# Designing a nanobody against lumazine synthase

The surface this nanobody covers on bacterial 6,7-dimethyl-8-ribityllumazine synthase is made up of one face of a helix, the loop that follows it and the edge of a strand. All binding effects described here, like the structures behind them, are predicted by computation and have not been measured.

Target sequence: MNCKEYNGNLNAKGLKFGLVISRHNDLFTRQLLSGALDCLSRHGAGEADIAIVWVPGAFEQPLAIQKLAKSGKYNALIALGAVIQGATPHASLINAQVTRALTQISLDSGIPVVDGIVAAENLDQAIERCGSKAGNRGWSAAQSAIEMAALMKQLD

Starting nanobody: QVQLVESGGGLVQTGGSLRLSCAASGRTFSIERMGWFRQAPGKEREFVSSIIFQGDITFYANSVKGRFTISRDNAKNTVYLQMNSLKAEDTAVYYCAAAVELRGHLGDEEAYDYWGQGTQVTVSS

A model of the two together, with the target as the first chain:
Amino acid sequence: MNCKEYNGNLNAKGLKFGLVISRHNDLFTRQLLSGALDCLSRHGAGEADIAIVWVPGAFEQPLAIQKLAKSGKYNALIALGAVIQGATPHASLINAQVTRALTQISLDSGIPVVDGIVAAENLDQAIERCGSKAGNRGWSAAQSAIEMAALMKQLD
Amino acid sequence: QVQLVESGGGLVQTGGSLRLSCAASGRTFSIERMGWFRQAPGKEREFVSSIIFQGDITFYANSVKGRFTISRDNAKNTVYLQMNSLKAEDTAVYYCAAAVELRGHLGDEEAYDYWGQGTQVTVSS
């Protein structure tokens, strides 16, 4: 095969990351943060190149992400949160609106924004998606952030 | 209400090893990470290494990666910095730092809440 390929490698050395973490359901979001930081560290990210911002809940994540994106300081941004189905019928609509906003911020800024918000129907599902049994969503979000940041550098 | 005491500094020849210890006391249950910084004469204090307690996630400055290892003993609230293959440029006062929250830029001094008094490491040829 002689065609030119562009592939983001999983080398985070020299890349800068902004992590926006929800305090809502922080038992789970701390696990997501741990997974993301573990992934970034093992792929060569420096502590000086990682910024962590806490927000009250998932609804507040798009504004914080937008501010970080506009700063020009980061190669990728990661939203980490946990939204567990509650008594209200609007939880899924709020999650969809947050995801749409994060996508728009990424497109507007040209900076990868990875949605690491776990939307769980119950506590058991949240435990599986925030822990090692089913894979840590924070880890996989960070891995995607590394790959996308590296890819963007290849594409200019 | 957290106190940090460094020990293990001293004089060592190039290529040698030292192990620094940082013992935390007081309200240690609130600590989420600890780290090491160093300051050579006439230079700004710089990040060396850190460990985040949940998951024992470690970070290293490029200048020490492969030579220094950070670890901890949870039962003793003590963090260690094993320094191998020491070079003259490793000569500095080494400071232990602790943070009760993971926030801000994790390599910045401002992200740490408590600091030790420092321990001198001198590497001679």
């Amino acid at each position: 095969m002689n065609c030119k390929e562009y592939n983001g490698n999983l080398n985070a050395k020299g890349l800068k990351f902004g992590l926006v973490i929800s305090r809502h359901n922080d038992l789970f979001t701390r696990q997501l943060l741990s997974g993301a930081l573990d992934c970034l560290s093992r792929h060569g990210a420096g502590e000086a190149d990682i910024a962590i911002v806490w927000v009250p809940g998932a609804f507040e994540q798009p504004l914080a992400i937008q501010k970080l994106a506009k700063s020009g300081k980061y190669n990728a941004l990661i939203a980490l949160g946990a939204v567990i189905q509650g008594a209200t019928p609007h939880a899924s609509l709020i999650n969809a609106q947050v995801t749409r906003a994060l996508t728009q911020i990424s497109l507007d800024s040209g900076i990868p924004v990875v949605d690491g918000i776990v939307a769980a129907e119950n506590l058991d599902q949240a435990i599986e998606r925030c822990g090692s049994k089913a894979g840590n969503r924070g880890w996989s979000a960070a891995q995607s952030a590394i790959e996308m940041a590296a890819l963007m550098k290849q594409l200019d | 209400q957290v106190q940090l005491v460094e020990s293990g500094g001293g004089l060592v020849q190039t290529g040698g090893s030292l192990r620094l210890s940082c013992a935390a006391s007081g309200r240690t249950f609130s600590i989420e990470r600890m780290g090491w910084f160093r300051q050579a004469p006439g230079k700004e204090r710089e990040f060396v290494s850190s460990i985040i307690f949940q998951g024992d996630i470690t970070f290293y400055a490029n200048s020490v990666k492969g030579r220094f290892t950070i670890s901890r003993d949870n039962a003793k609230n003590t963090v260690y910095l094993q320094m191998n293959s020491l070079k003259a440029e490793d000569t500095a006062v080494y400071y232990c730092a602790a943070a009760v929250e993971l926030r801000g830029h994790l390599g910045d001094e401002e992200a740490y809440d408590y600091w030790g008094q420092g321990t001198q490491v001198t590497v001679s040829s």

Residues are numbered sequentially along each chain, not by an antibody scheme. At the start, the binder's CDR2 lies against the target helix, while CDR3 pairs its backbone with the target's loop and strand. Each step makes one mutation in the template, the best design so far.

## L to Q at position 106

What happens when this CDR3 leucine becomes a polar glutamine? The mutant is predicted to bind far more weakly, and the template stays. L106 rests against the target's E47, I50 and I52 and makes a backbone hydrogen bond with I50. With glutamine, no reliable bound arrangement emerges. The isoleucines probably need a nonpolar partner that fits them closely.

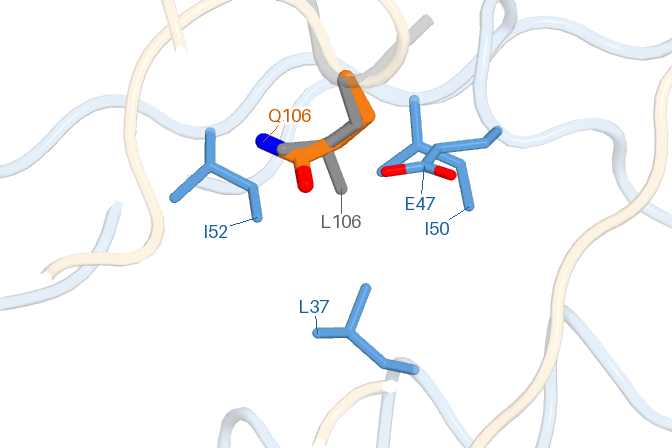
L to Q at position 106 near the target's L37, E47, I50 and I52, with the old side chain gray, the new one orange and target residues blue. The close-ups each come from a single predicted structure, whose polar contacts are dashed; a bond that most other predictions lack is treated as absent in the text.

## S to F at position 50

How does phenylalanine compare with serine at this CDR2 site? It is computed to be unfavorable and is dropped. The serine hydrogen-bonds to the target's E47, whereas the ring can only lean on it. Binder L106 also loses its packing on E47 and its backbone bond to target I50, and binder G107 loses its backbone bond to E47. The added bulk seems to dislodge CDR3.

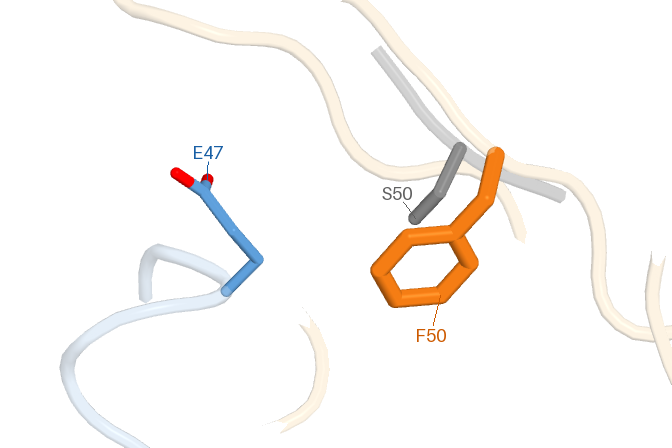
S to F at position 50, beside the target's E47.

## Y to H at position 112

What does histidine do in place of this CDR3 tyrosine? Predicted binding is about the same, so tyrosine remains. Y112 hydrogen-bonds to the target's E47, while the shorter histidine keeps no lasting contact with the target. That bond appears dispensable, perhaps because E47 has several other partners.

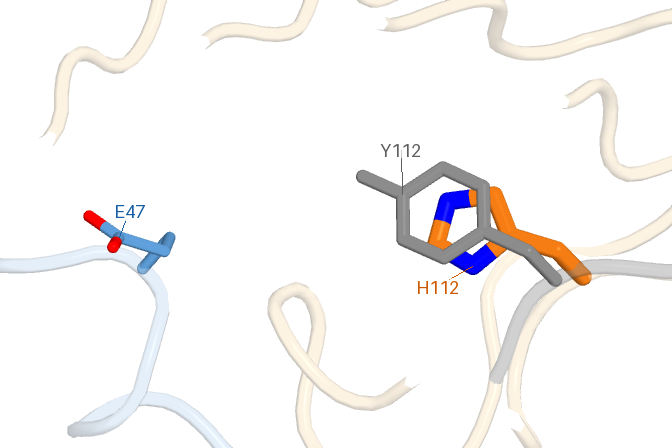
Y to H at position 112, with the target's E47.

## G to F at position 107

How does the design respond to a ring at this CDR3 glycine? Binding is predicted to be much weaker, and the mutation is discarded. G107 forms a backbone hydrogen bond with the target's E47, but the mutant cannot be placed on the target with confidence. Glycine allows close approach and unusual backbone angles, and either could matter here.

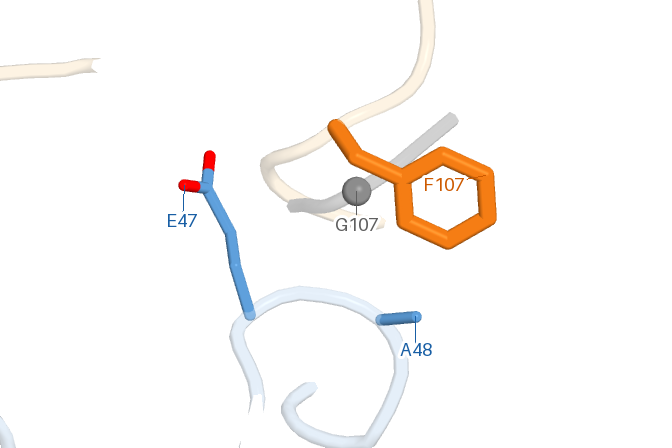
G to F at position 107, near the target's E47 and A48.

## T to M at position 58

What follows from putting methionine at this CDR2 position? Computed binding hardly moves, and the template keeps threonine. Both residues hydrogen-bond to the target's S41 through their backbone, which plausibly explains why the side chain makes little difference.

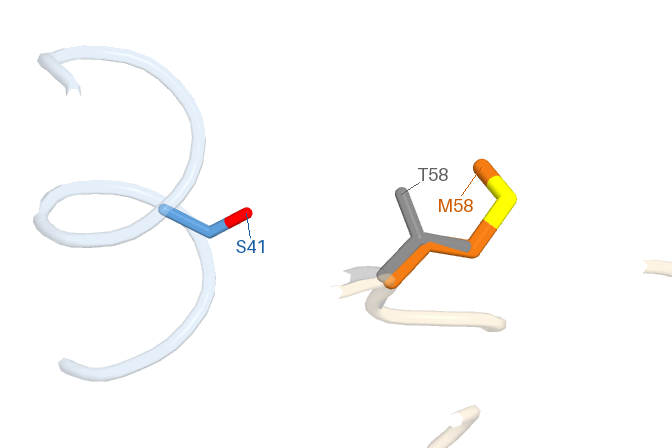
T to M at position 58, next to the target's S41.

## G to N at position 55

What is the effect of giving this CDR2 glycine an amide side chain? The mutation is computed to be roughly neutral and is not kept. Glycine only grazes the target's S34, and asparagine hydrogen-bonds to it. However, binder Q54 loses its own backbone bond to S34, so the gain and loss may cancel.

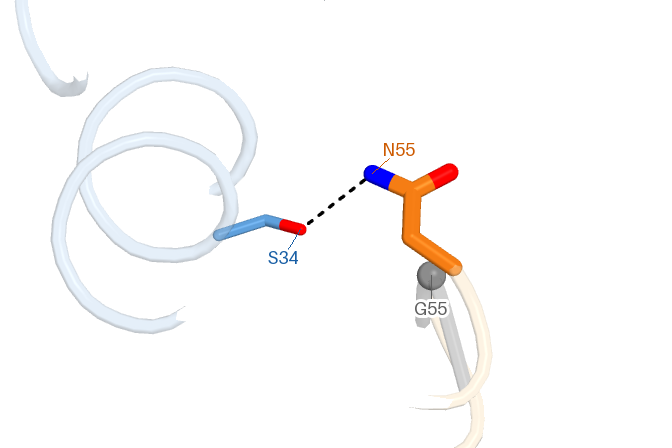
G to N at position 55, with the target's S34.

## G to L at position 104

How does leucine fare at this CDR3 site? The design is predicted to bind more weakly, so glycine stays. G104 pairs its backbone with the target's I52. Leucine loses that bond and merely brushes target I50, A51 and I52, while the backbone bond from binder L106 to I50 also disappears. A side chain seems hard to accommodate where the loop meets the strand.

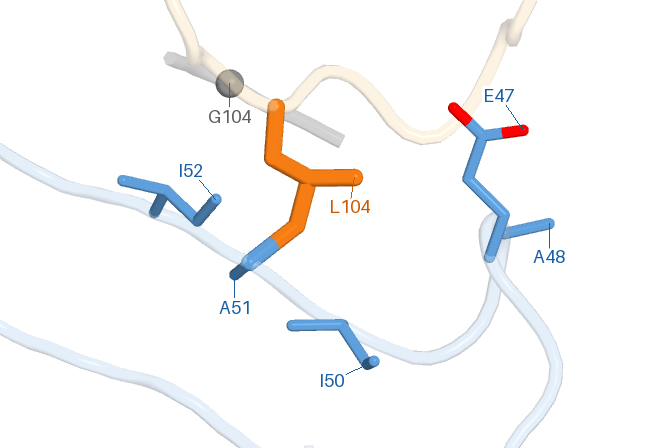
G to L at position 104, among the target's E47, A48, I50, A51 and I52.

## L to I at position 102

What comes of exchanging this CDR3 leucine for its isomer? The mutant is predicted to bind more tightly and becomes the template. Both residues pack against the target's L33 and make a backbone hydrogen bond to its W54, so the contacts do not explain the gain. Isoleucine branches nearer the backbone and may steady an extended conformation alongside the strand.

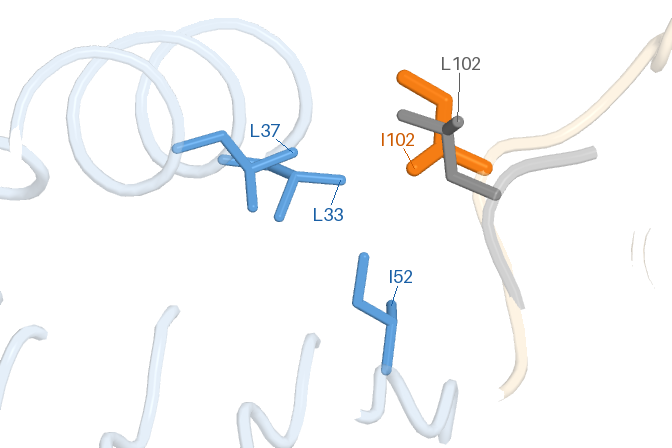
L to I at position 102, near the target's L33, L37 and I52.

## Q to L at position 54

What happens when this CDR2 glutamine turns nonpolar? The mutation is computed to be favorable and joins I102 in the template. Glutamine hydrogen-bonds to the target's Q31. Leucine gives up that bond but packs against target R30 and Q31, keeping both the packing and the backbone bond at S34. Covering the carbon-rich stems of these polar residues may be worth more than a hydrogen bond that competes with water.

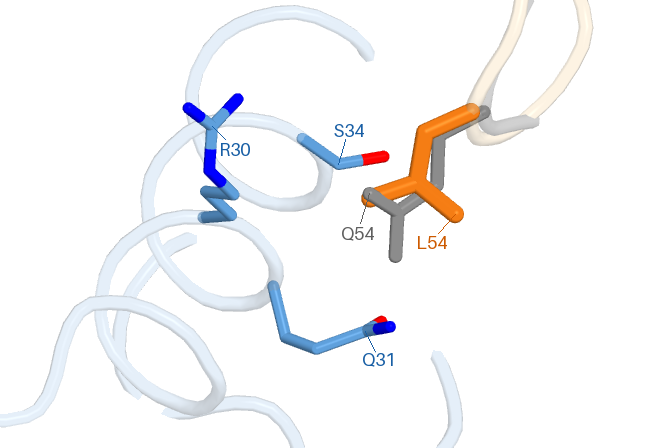
Q to L at position 54, against the target's R30, Q31 and S34.

## G to R at position 104

How does a long, charged side chain do here in CDR3? Arginine is predicted to bind far more weakly and is rejected. Its backbone bond to the target's I52 survives, although binder E101 loses the packing it has on target W54 in the template. These contacts leave the size of the drop unexplained. Since leucine is also unfavorable, the loop may depend on glycine's small size or flexibility.

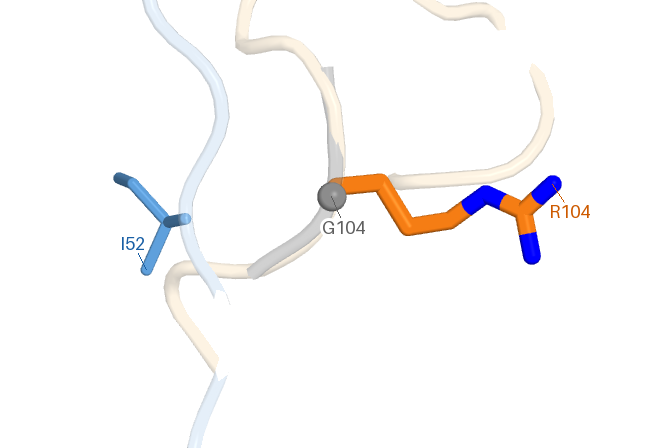
G to R at position 104, beside the target's I52.

## L to F at position 106

What does a larger nonpolar residue do at this CDR3 site? It is computed to be strongly unfavorable, and leucine is retained. Phenylalanine still packs on the target's E47, I50 and I52 and reaches L37 too, but its backbone bond shifts from I50 to E47. The ring probably pushes the loop out of its close fit, despite touching more of the target.

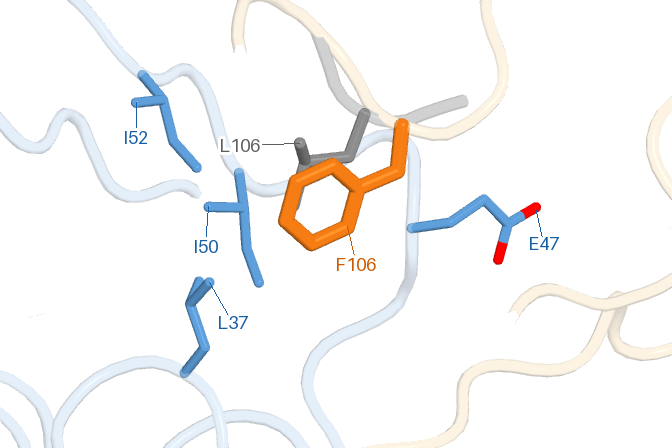
L to F at position 106, with the target's L37, E47, I50 and I52.

## R to L at position 103

How does replacing this CDR3 arginine with leucine turn out? Much weaker binding is predicted, and the template is unchanged. Either residue makes only glancing contact with the target's I52 and W54, and binder E101 again comes away from W54. The direct contacts offer little explanation, though arginine may help hold the loop in shape.

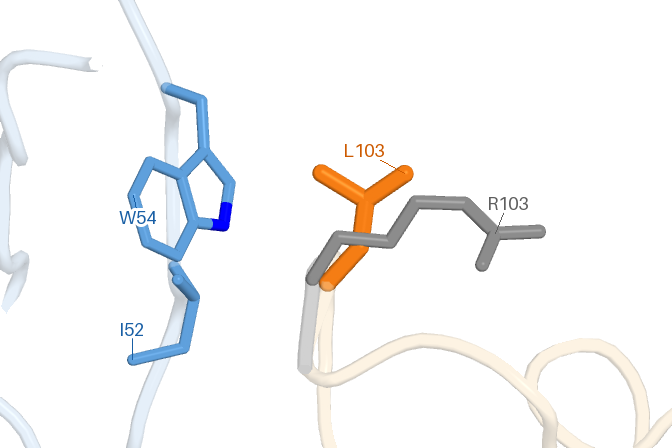
R to L at position 103, near the target's I52 and W54.

## E to A at position 32

What results from trimming this CDR1 glutamate to alanine? Predicted binding is essentially unchanged, and glutamate stays. The salt bridge to the target's R30 goes, and alanine finds no stable partner, so the bridge seems to add little. Binder E101 loses its packing on target W54 here too, which suggests that this loss alone does not account for the large drops with R104 and L103.

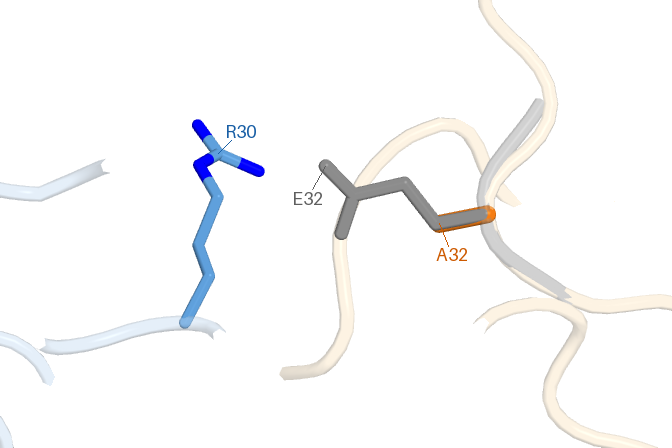
E to A at position 32, with the target's R30.

## L to N at position 106

How does asparagine, close to leucine in size, behave at this CDR3 position? The mutant is predicted to bind far more weakly and is set aside. Where leucine sits against the target's E47, I50 and I52, asparagine yields no dependable complex. Similar size is apparently not enough when a polar amide faces isoleucines.

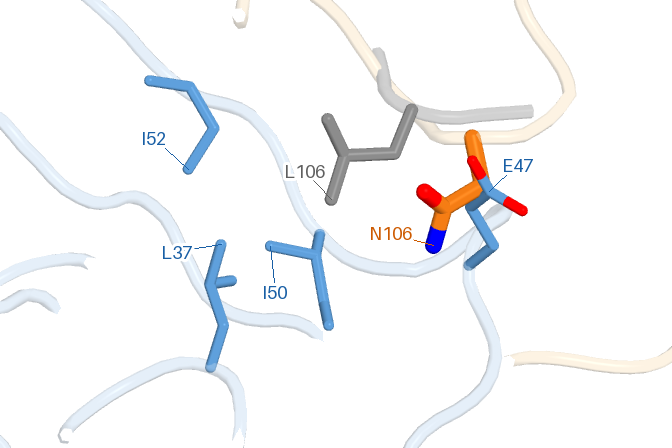
L to N at position 106, laid onto the earlier design's pose, with the target's L37, E47, I50 and I52.

## H to I at position 105

What is the effect of isoleucine at this CDR3 histidine? Tighter binding is predicted, and the mutation enters the template with L54 and I102. Histidine packs on the target's A51 alone, while isoleucine covers both A48 and A51. Binder L106 also gains a backbone bond to target E47 and keeps the one to I50. An aliphatic side chain likely suits the two alanine methyl groups and helps seat the loop.

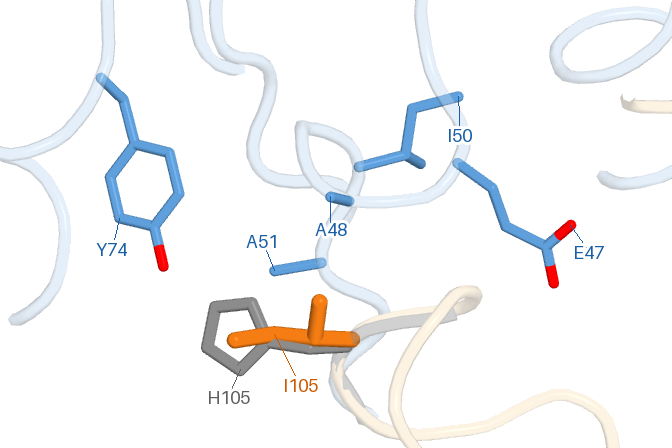
H to I at position 105, near the target's E47, A48, I50, A51 and Y74.

## L to D at position 106

What does a negative charge do at this CDR3 site? Aspartate is computed to be highly unfavorable, so the template keeps leucine. L106 packs on the target's E47, I50 and I52 and bonds to the backbones of the first two, whereas the mutant has no trustworthy placement. Burying a charge near E47 would be costly, but the neutral amides also fare poorly, so losing leucine's nonpolar fit is the likelier common cause.

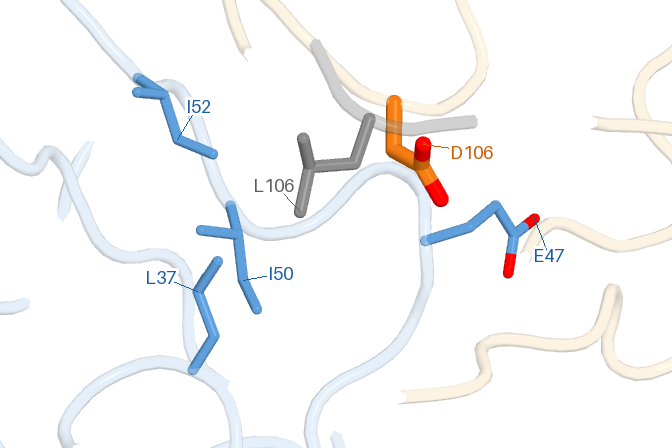
L to D at position 106, with the target's L37, E47, I50 and I52.

## What this target wants from a binder

The best design carries Q to L at position 54, L to I at position 102 and H to I at position 105. It is predicted to bind far more tightly than the starting nanobody, with a confidently modelled interface.

Its sequence is: QVQLVESGGGLVQTGGSLRLSCAASGRTFSIERMGWFRQAPGKEREFVSSIIFLGDITFYANSVKGRFTISRDNAKNTVYLQMNSLKAEDTAVYYCAAAVEIRGILGDEEAYDYWGQGTQVTVSS

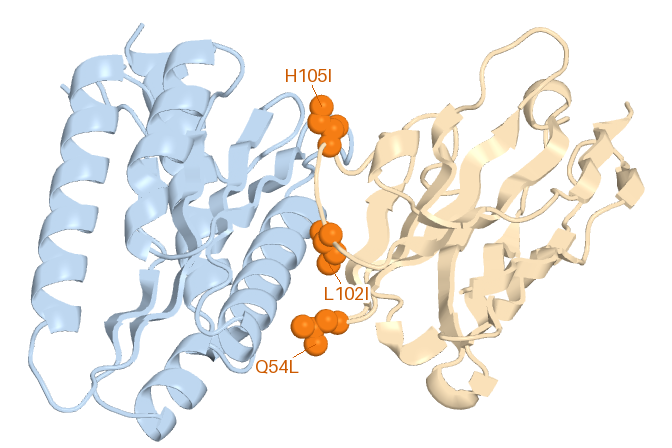
The whole final complex, with the target pale blue, the binder pale orange and the side chains that differ from the start as orange spheres.

The predictions favor a CDR3 whose backbone lies close along the target's E47, I50, I52 and W54. In the binder, this calls for glycines at 104 and 107 and leucine at 106, where polar, charged and aromatic replacements all do much worse. Isoleucine is preferred at 102, against target L33, and at 105, over target A48 and A51. Binder R103 is worth keeping despite its slight contact.

On the target helix, the predictions favor leucine at binder position 54, covering R30, Q31 and S34. Binder F47, I57 and F59 add packing, and E101 forms a salt bridge with target R23, though these positions are untested. The mutations at binder positions 32, 55, 58 and 112 make little computed difference.

Overall, the models favor well-fitted aliphatic side chains around intact backbone pairing. They argue against polarity at binder position 106 and against added bulk at 50, 104, 106 and 107.